# Fitting a nanobody to an archaeal DUF371 protein

A phenylalanine sits on a strand of the target, an archaeal DUF371 domain-containing protein, with a histidine two places along and lysines in the surrounding loops. The binder facing this site is a 113-residue nanobody. All structures and outcomes here are computed rather than measured, with changes in binding reflecting how a model rates each variant's predicted interface.

Target: MKNNSLYEVIFAHGHKNILASHKTTIEFTKDLELSKKGDCIVAVASSKSLIELNDEFKKRLKKNNSKLAIIIEIEGLTEKIIANGTPKLLLSNTREIVIRKSDYIDDRTLAIKADKAACDLSANLRKKLKDPKKIVKITLWIN

Starting nanobody: QVQLQESGGGLVQPGGSLRLSCAASGTISNIEMLGWYRQAPGKERELVASITRAGNTYYAESVEGRFTISRDNVKNTLYLQMNSLKPEDTAMYYCRDFQRDSWGQGTQVTVSS

The predicted pose of the binder on its target:
Amino acid sequence: MKNNSLYEVIFAHGHKNILASHKTTIEFTKDLELSKKGDCIVAVASSKSLIELNDEFKKRLKKNNSKLAIIIEIEGLTEKIIANGTPKLLLSNTREIVIRKSDYIDDRTLAIKADKAACDLSANLRKKLKDPKKIVKITLWIN
Amino acid sequence: QVQLQESGGGLVQPGGSLRLSCAASGTISNIEMLGWYRQAPGKERELVASITRAGNTYYAESVEGRFTISRDNVKNTLYLQMNSLKPEDTAMYYCRDFQRDSWGQGTQVTVSS
Repeated sequence: MKNNSLYEVIFAHGHKNILASHKTTIEFTKDLELSKKGDCIVAVASSKSLIELNDEFKKRLKKNNSKLAIIIEIEGLTEKIIANGTPKLLLSNTREIVIRKSDYIDDRTLAIKADKAACDLSANLRKKLKDPKKIVKITLWIN
Repeated sequence: QVQLQESGGGLVQPGGSLRLSCAASGTISNIEMLGWYRQAPGKERELVASITRAGNTYYAESVEGRFTISRDNVKNTLYLQMNSLKPEDTAMYYCRDFQRDSWGQGTQVTVSS
């Protein structure tokens, strides 16, 4: 039987200092300002942090080898990242969400073994992320 | 599908005030972000203000300090209080539900002496 998908929606903004050049991570932050070039940060002013994710979503993400799709949308452009959850996730950070290519986990980690990092986002999408007036929609899907 | 209906637009003199309302046909309490856009003749539609479920707000620089966005989850209504209006604020104003990707039909605001 096909499992009903669970999802979360997060909204955020672009920022003029977004580079999105980091080779192993993608990050979303609740911070409004990006005073130093954070090369993993791809969206600011996030509407949610990890601690605010729905409890049912967190439970499903913490199952062994759970598969997570992260969809980033801005002005009609989309990027899809595939990653894994794990029972070791903490999902407790109050400000930041980090997606990692590695299997490293701290309290900011949403997912591990991601197929893309910030530098893997398309050039057109990264360009649009530099405009703070643009809304970034982030959808998290678990099958 | 949630329907959105704007009201409260009209003709006002520079320095005046208007309050726009956007009535939703359904519940908005679980909607992560709602907002107001505007489109002046010959220009692209631009984000004016947004408000998250938690109540955090964003304002375009051109309206910061003059406009206030708010939401009433009991009445399922989004508001935009517009003070100190300028001719540059003349536009069709639209509300948007970012989660459902729904737009209202718009209400005209004209600031003219």

Numbering runs sequentially along each chain, not by an antibody scheme. Each trial makes one or more swaps in the parent, the best design so far, and is compared with it.

## Trial 1: M33W

Binder M33, in CDR1, lies against target F11 and I135. What happens when this flexible methionine becomes tryptophan?

Prediction: The variant is predicted to bind far worse and is dropped. The model cannot place it reliably, so its contacts are unknown. A rigid double ring may be too bulky where methionine can bend to fit.

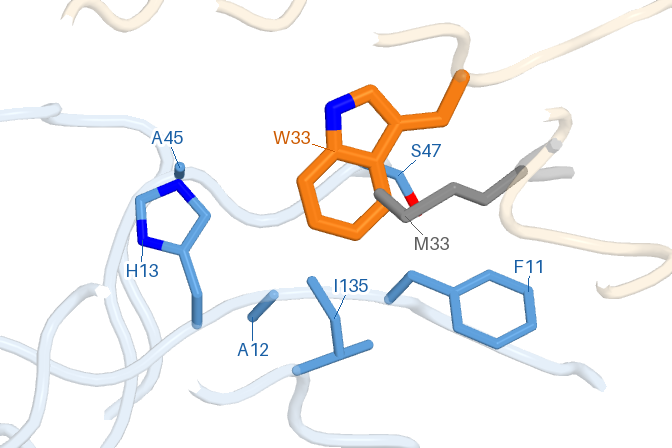
M33W near target F11 and I135, with the old side chain gray, the new one orange and target residues blue. Here and below, any dashes link polar atoms that lie close in one sampled model; the description keeps to bonds found in a majority of the models.

## Trial 2: T57P

Binder T57, in CDR2, has no lasting contact with the target. What does proline do here?

Prediction: T57P is predicted to strengthen binding and joins the parent. Proline makes no steady contact either, but binder Y58 now reaches target L32 and A45, and framework L47 meets target K133. Proline restricts the backbone and may hold its neighbor in a useful position.

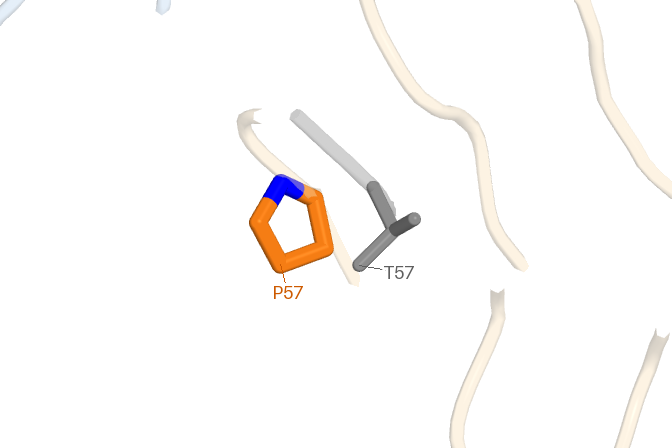
T57P, with no target residue close enough to be drawn.

## Trial 3: T52P

Binder T52, also in CDR2, rests against S47 in a target loop. How does proline fare at this position?

Prediction: Binding is predicted to weaken, so threonine stays. P52 still touches target S47, but binder Y58 loses target L32 and A45. This backbone restriction may reshape CDR2 unfavorably.

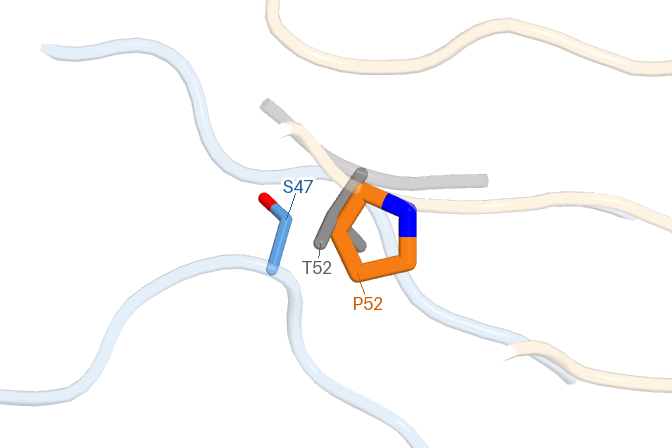
T52P beside target S47.

## Trial 4: Y58R

Binder Y58, in CDR2, touches target H13, L32, A45 and P132, and hydrogen-bonds to the P132 backbone. What follows from trading its ring for arginine?

Prediction: Y58R is predicted to bind worse and is set aside. Arginine touches and hydrogen-bonds to target H13 but misses the other three residues. Binder S50 loses its hydrogen bond to H13, while binder E46 and L47 lose their salt bridge and contact, respectively, with target K133. A slender charged chain seems a poor cover for this largely nonpolar patch.

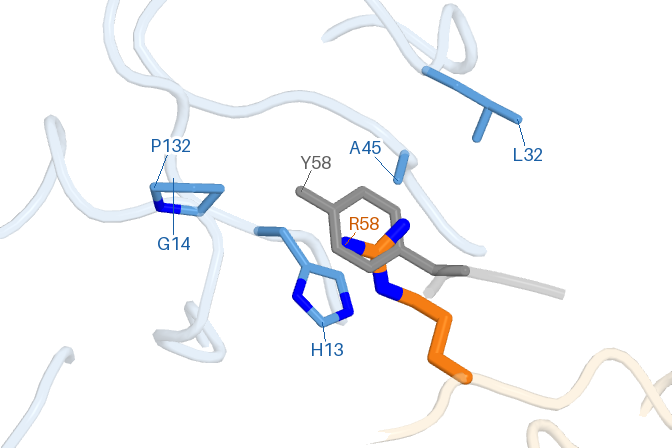
Y58R among target H13, L32, A45 and P132.

## Trial 5: E32F/M33E

In CDR1, binder E32 touches target F11 and K48, and M33 touches F11. What if the first becomes aromatic and the second acidic?

Prediction: The pair is predicted to weaken binding greatly, leaving the pose uncertain and the parent unchanged. It takes an acid away from the target lysine and puts one where a nonpolar chain meets F11. Either swap could be responsible.

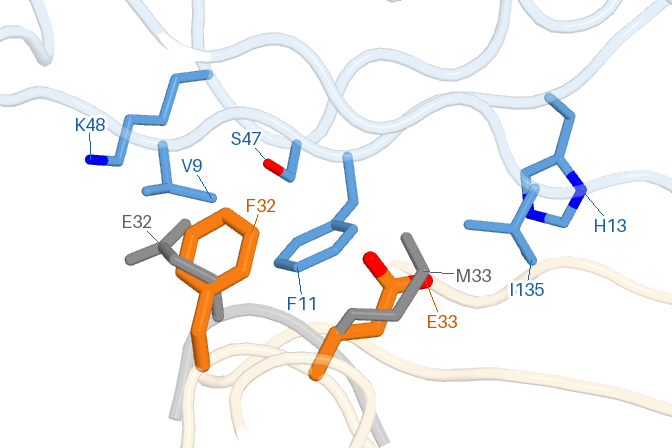
E32F/M33E near target F11, K48 and I135.

## Trial 6: E32Q/S50R

Binder E32 lies against target F11 and K48, while S50, in CDR2, hydrogen-bonds to target H13. How do glutamine and arginine serve in their places?

Prediction: This design is predicted to bind much worse, with no dependable pose, and is discarded. Glutamine removes a negative charge near K48, and arginine may crowd H13, but their effects cannot be separated.

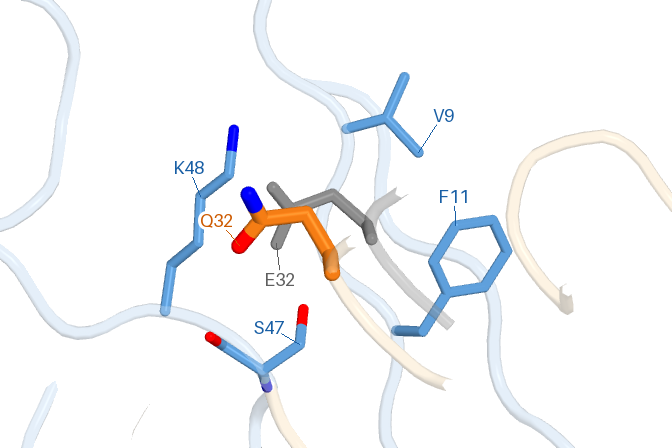
E32Q near target F11, S47 and K48.

## Trial 7: Y58H

Binder Y58 spans target H13, L32, A45 and P132, with a hydrogen bond to the backbone of the last. Can histidine do the same job?

Prediction: A large loss of binding is predicted, and tyrosine remains. The model finds no convincing placement. Histidine's smaller, more polar ring probably covers too little of the patch.

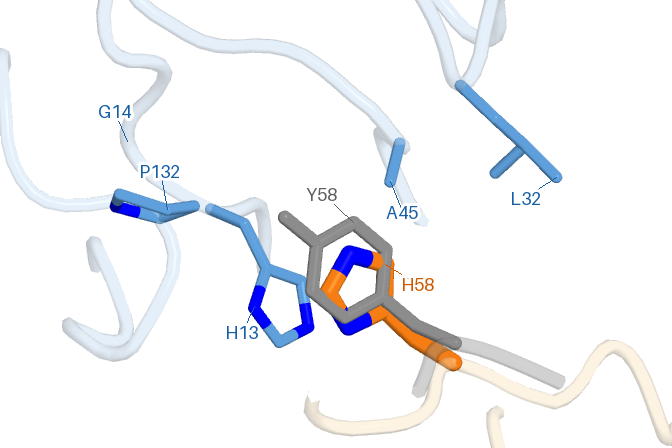
Y58H among target H13, L32, A45 and P132.

## Trial 8: S50T/N56E

Binder S50 hydrogen-bonds to target H13, and N56, also in CDR2, has no regular partner on the target. What comes of adding a methyl group to one and a negative charge to the other?

Prediction: The variant is predicted to bind better and becomes the parent. T50 keeps the hydrogen bond and also presses against H13, while E56 forms a salt bridge with target K30. Both changes plausibly help, though this trial cannot divide the credit.

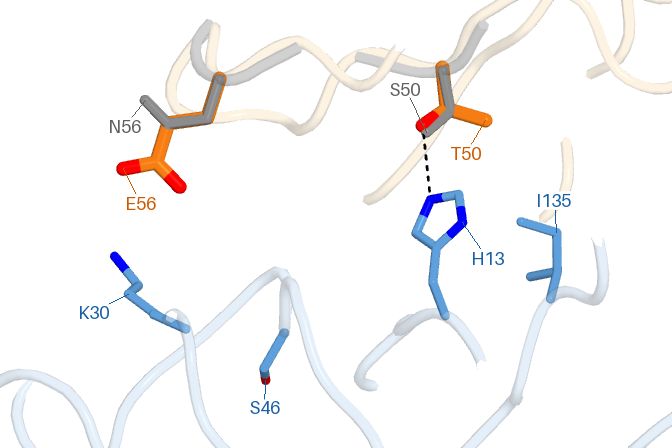
S50T/N56E near target H13 and K30.

## Trial 9: M33S/Y58H

Binder M33 touches target F11, and Y58 still meets target H13, L32, A45 and the P132 backbone. How does the new parent respond to smaller, more polar residues at both positions?

Prediction: Together they are predicted to weaken binding sharply, and neither is kept. No trustworthy pose emerges. Y58H alone has a similar effect in trial 7, so this says little about M33S.

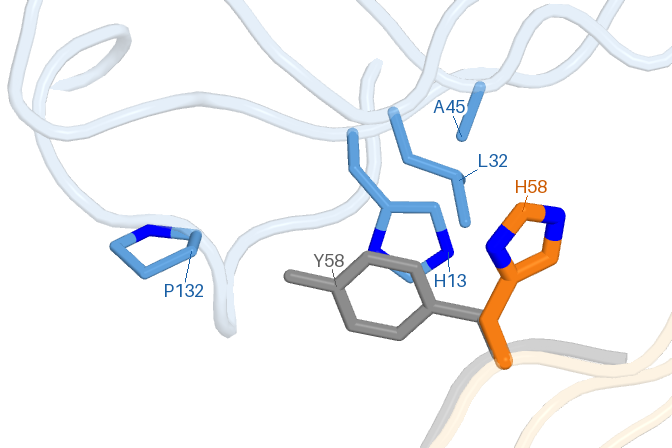
Y58H near target H13, L32, A45 and P132.

## Trial 10: F98R

Binder F98, in CDR3, sits against target F11 and I135. What is the effect of arginine here?

Prediction: F98R is predicted to bind far worse and is not carried forward. Its position on the target is unresolved. The two nonpolar target side chains offer nothing to offset a positive charge, which likely makes arginine costly to bury.

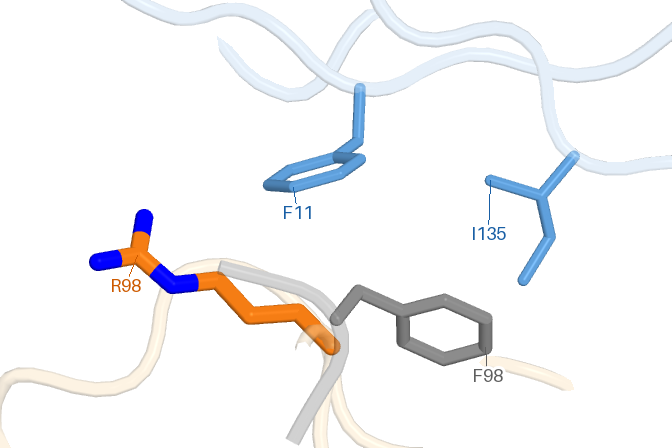
F98R beside target F11 and I135.

## Trial 11: R53S/F98M

Binder R53, in CDR2, makes no consistent target contact, while F98 touches target F11 and I135. What do serine and methionine bring?

Prediction: Binding is predicted to be much weaker, so the parent stands. S53 has no steady partner and M98 still touches both residues, so the contacts do not explain the drop. Methionine may fit less snugly than a flat ring, or R53 may matter indirectly.

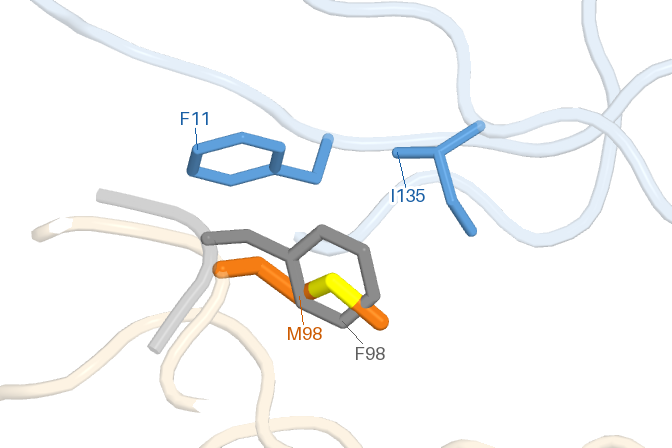
F98M beside target F11 and I135.

## Trial 12: Y58R/F98W

Binder Y58 meets target H13, L32, A45 and the P132 backbone, and F98 meets target F11 and I135. What if arginine replaces the first ring and tryptophan the second?

Prediction: The combination is predicted to bind far worse and is dropped. The nanobody shifts, with W98 spreading over target F11, A12, H13, A45 and I135. R58 touches target L32 and K30 and hydrogen-bonds to the K30 backbone, bringing two positive charges close together.

Binder Y37 gains a hydrogen bond to target H13, but E32 loses its salt bridge with target K48, and M33 leaves target F11 for S47. The new contacts apparently do not compensate for the disrupted ones. F98W is not tested alone, so its share is unknown.

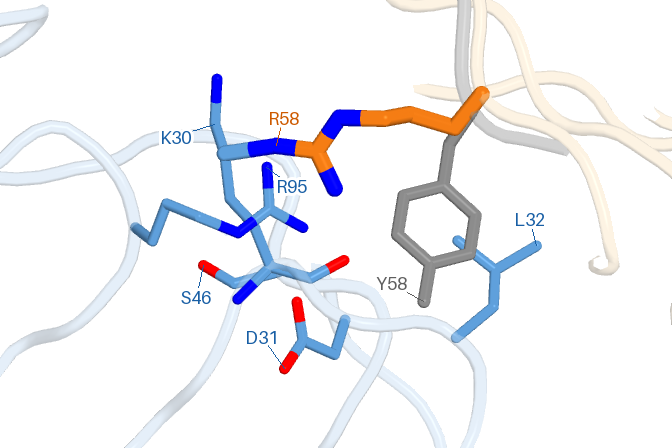
Y58R near target K30, D31 and L32.

## Trial 13: T52I

Binder T52 touches target S47. How does isoleucine, similarly branched but larger and nonpolar, compare?

Prediction: The swap is predicted to weaken binding, and T52 is retained. I52 still touches S47, so the contacts give no clear cause. Isoleucine and proline both lack threonine's hydroxyl, which may suit this polar spot.

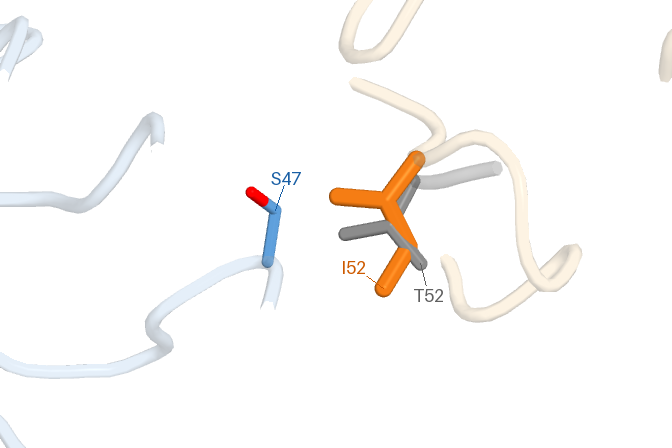
T52I beside target S47.

## Trial 14: M33S

Binder M33 leans on target F11. What does shortening it to serine do, with nothing else changed?

Prediction: M33S is predicted to bind much worse and is left behind. The model cannot settle on a pose. Serine is probably too short and polar to cover F11; together with trial 1, this suggests a need for a medium-sized nonpolar chain.

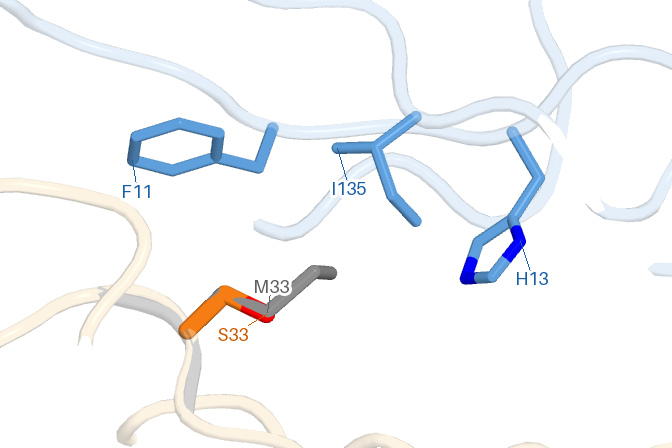
M33S near target F11, H13 and I135.

## Trial 15: E56W

Binder E56 forms a salt bridge with target K30. How does a large aromatic side chain perform instead?

Prediction: Tryptophan is predicted to weaken binding greatly, so glutamate stays. W56 finds no stable contact and the salt bridge is gone. This supports a role for the charge pair, although the added bulk may carry its own cost.

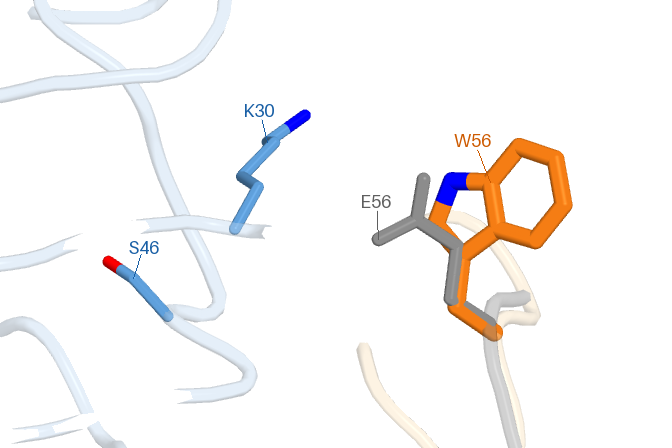
E56W near target K30 and S46.

## Trial 16: Y58W

Binder Y58 touches target H13, L32 and A45 and hydrogen-bonds to the backbone of target P132. What happens with a larger ring that lacks the hydroxyl?

Prediction: Y58W is predicted to bind far better and enters the parent. W58 lies against target H13, P132 and K133, and binder L47 regains contact with target I135. The hydrogen bond and the L32 and A45 contacts disappear. Given the results for histidine and arginine, a broad aromatic surface seems to matter more here than hydrogen bonding.

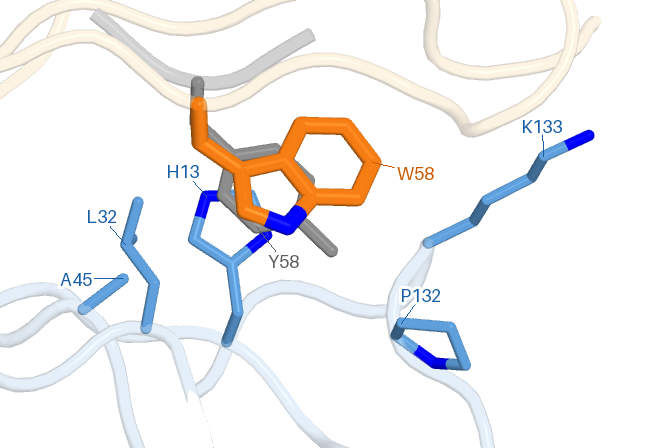
Y58W among target H13, L32, A45, P132 and K133.

## Trial 17: T50I/T52S

Binder T50 touches and hydrogen-bonds to target H13, and T52 touches target S47. What results when the first loses its hydroxyl and the second its methyl group?

Prediction: This variant is predicted to bind far worse, without a reliable pose, and the parent is kept. Isoleucine cannot supply the side-chain hydrogen bond to H13, a plausible cause, but T52S may also contribute.

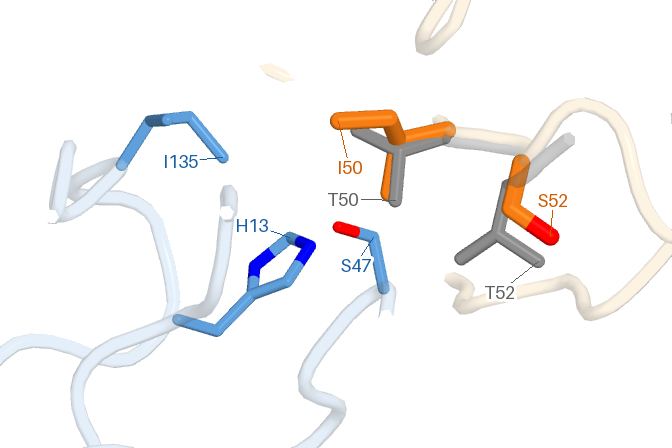
T50I/T52S near target H13 and S47.

## What the target wants

The best design carries S50T/N56E/T57P/Y58W, all in CDR2. It is predicted to bind far better than the starting nanobody, and its interface is modelled with confidence.

Final nanobody: QVQLQESGGGLVQPGGSLRLSCAASGTISNIEMLGWYRQAPGKERELVATITRAGEPWYAESVEGRFTISRDNVKNTLYLQMNSLKPEDTAMYYCRDFQRDSWGQGTQVTVSS

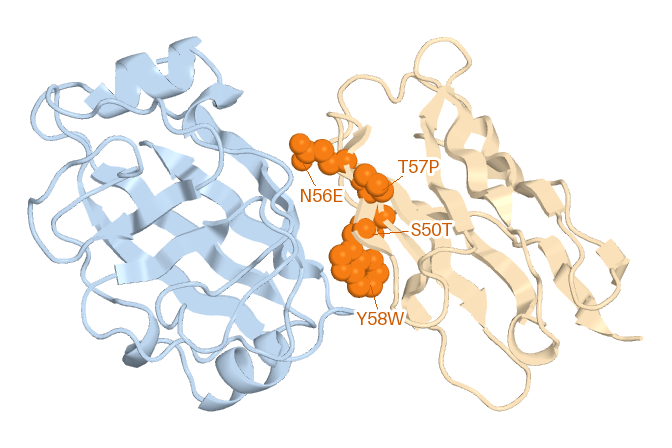
The final complex, with the target pale blue, the binder pale orange and side chains that differ from the start as orange spheres.

The predictions favor nonpolar cover for target F11 and I135. Binder M33 supplies a flexible, medium-sized chain against F11, F98 lays a ring against both, and framework L47 adds contact with I135. Binder E32 and Q99 also border F11.

At target H13, they favor a small hydrogen-bonding residue at binder position 50 and a broad aromatic at 58, where tryptophan also reaches target P132 and K133. Proline at binder 57 appears to help indirectly, and threonine is preferred at 52, against target S47.

Around this center, binder glutamates pair with target lysines: E32 with K48, E56 with K30 and E46 with K133. Only position 56 is tested by a single swap, so the value of the other two is less certain.

The predictions argue against tryptophan or serine at binder 33, proline or isoleucine at 52, tryptophan at 56, histidine or arginine at 58, and arginine at 98. Overall, they favor closely fitted nonpolar and aromatic side chains in the middle, a hydroxyl for the target's histidine, and acids facing its lysines.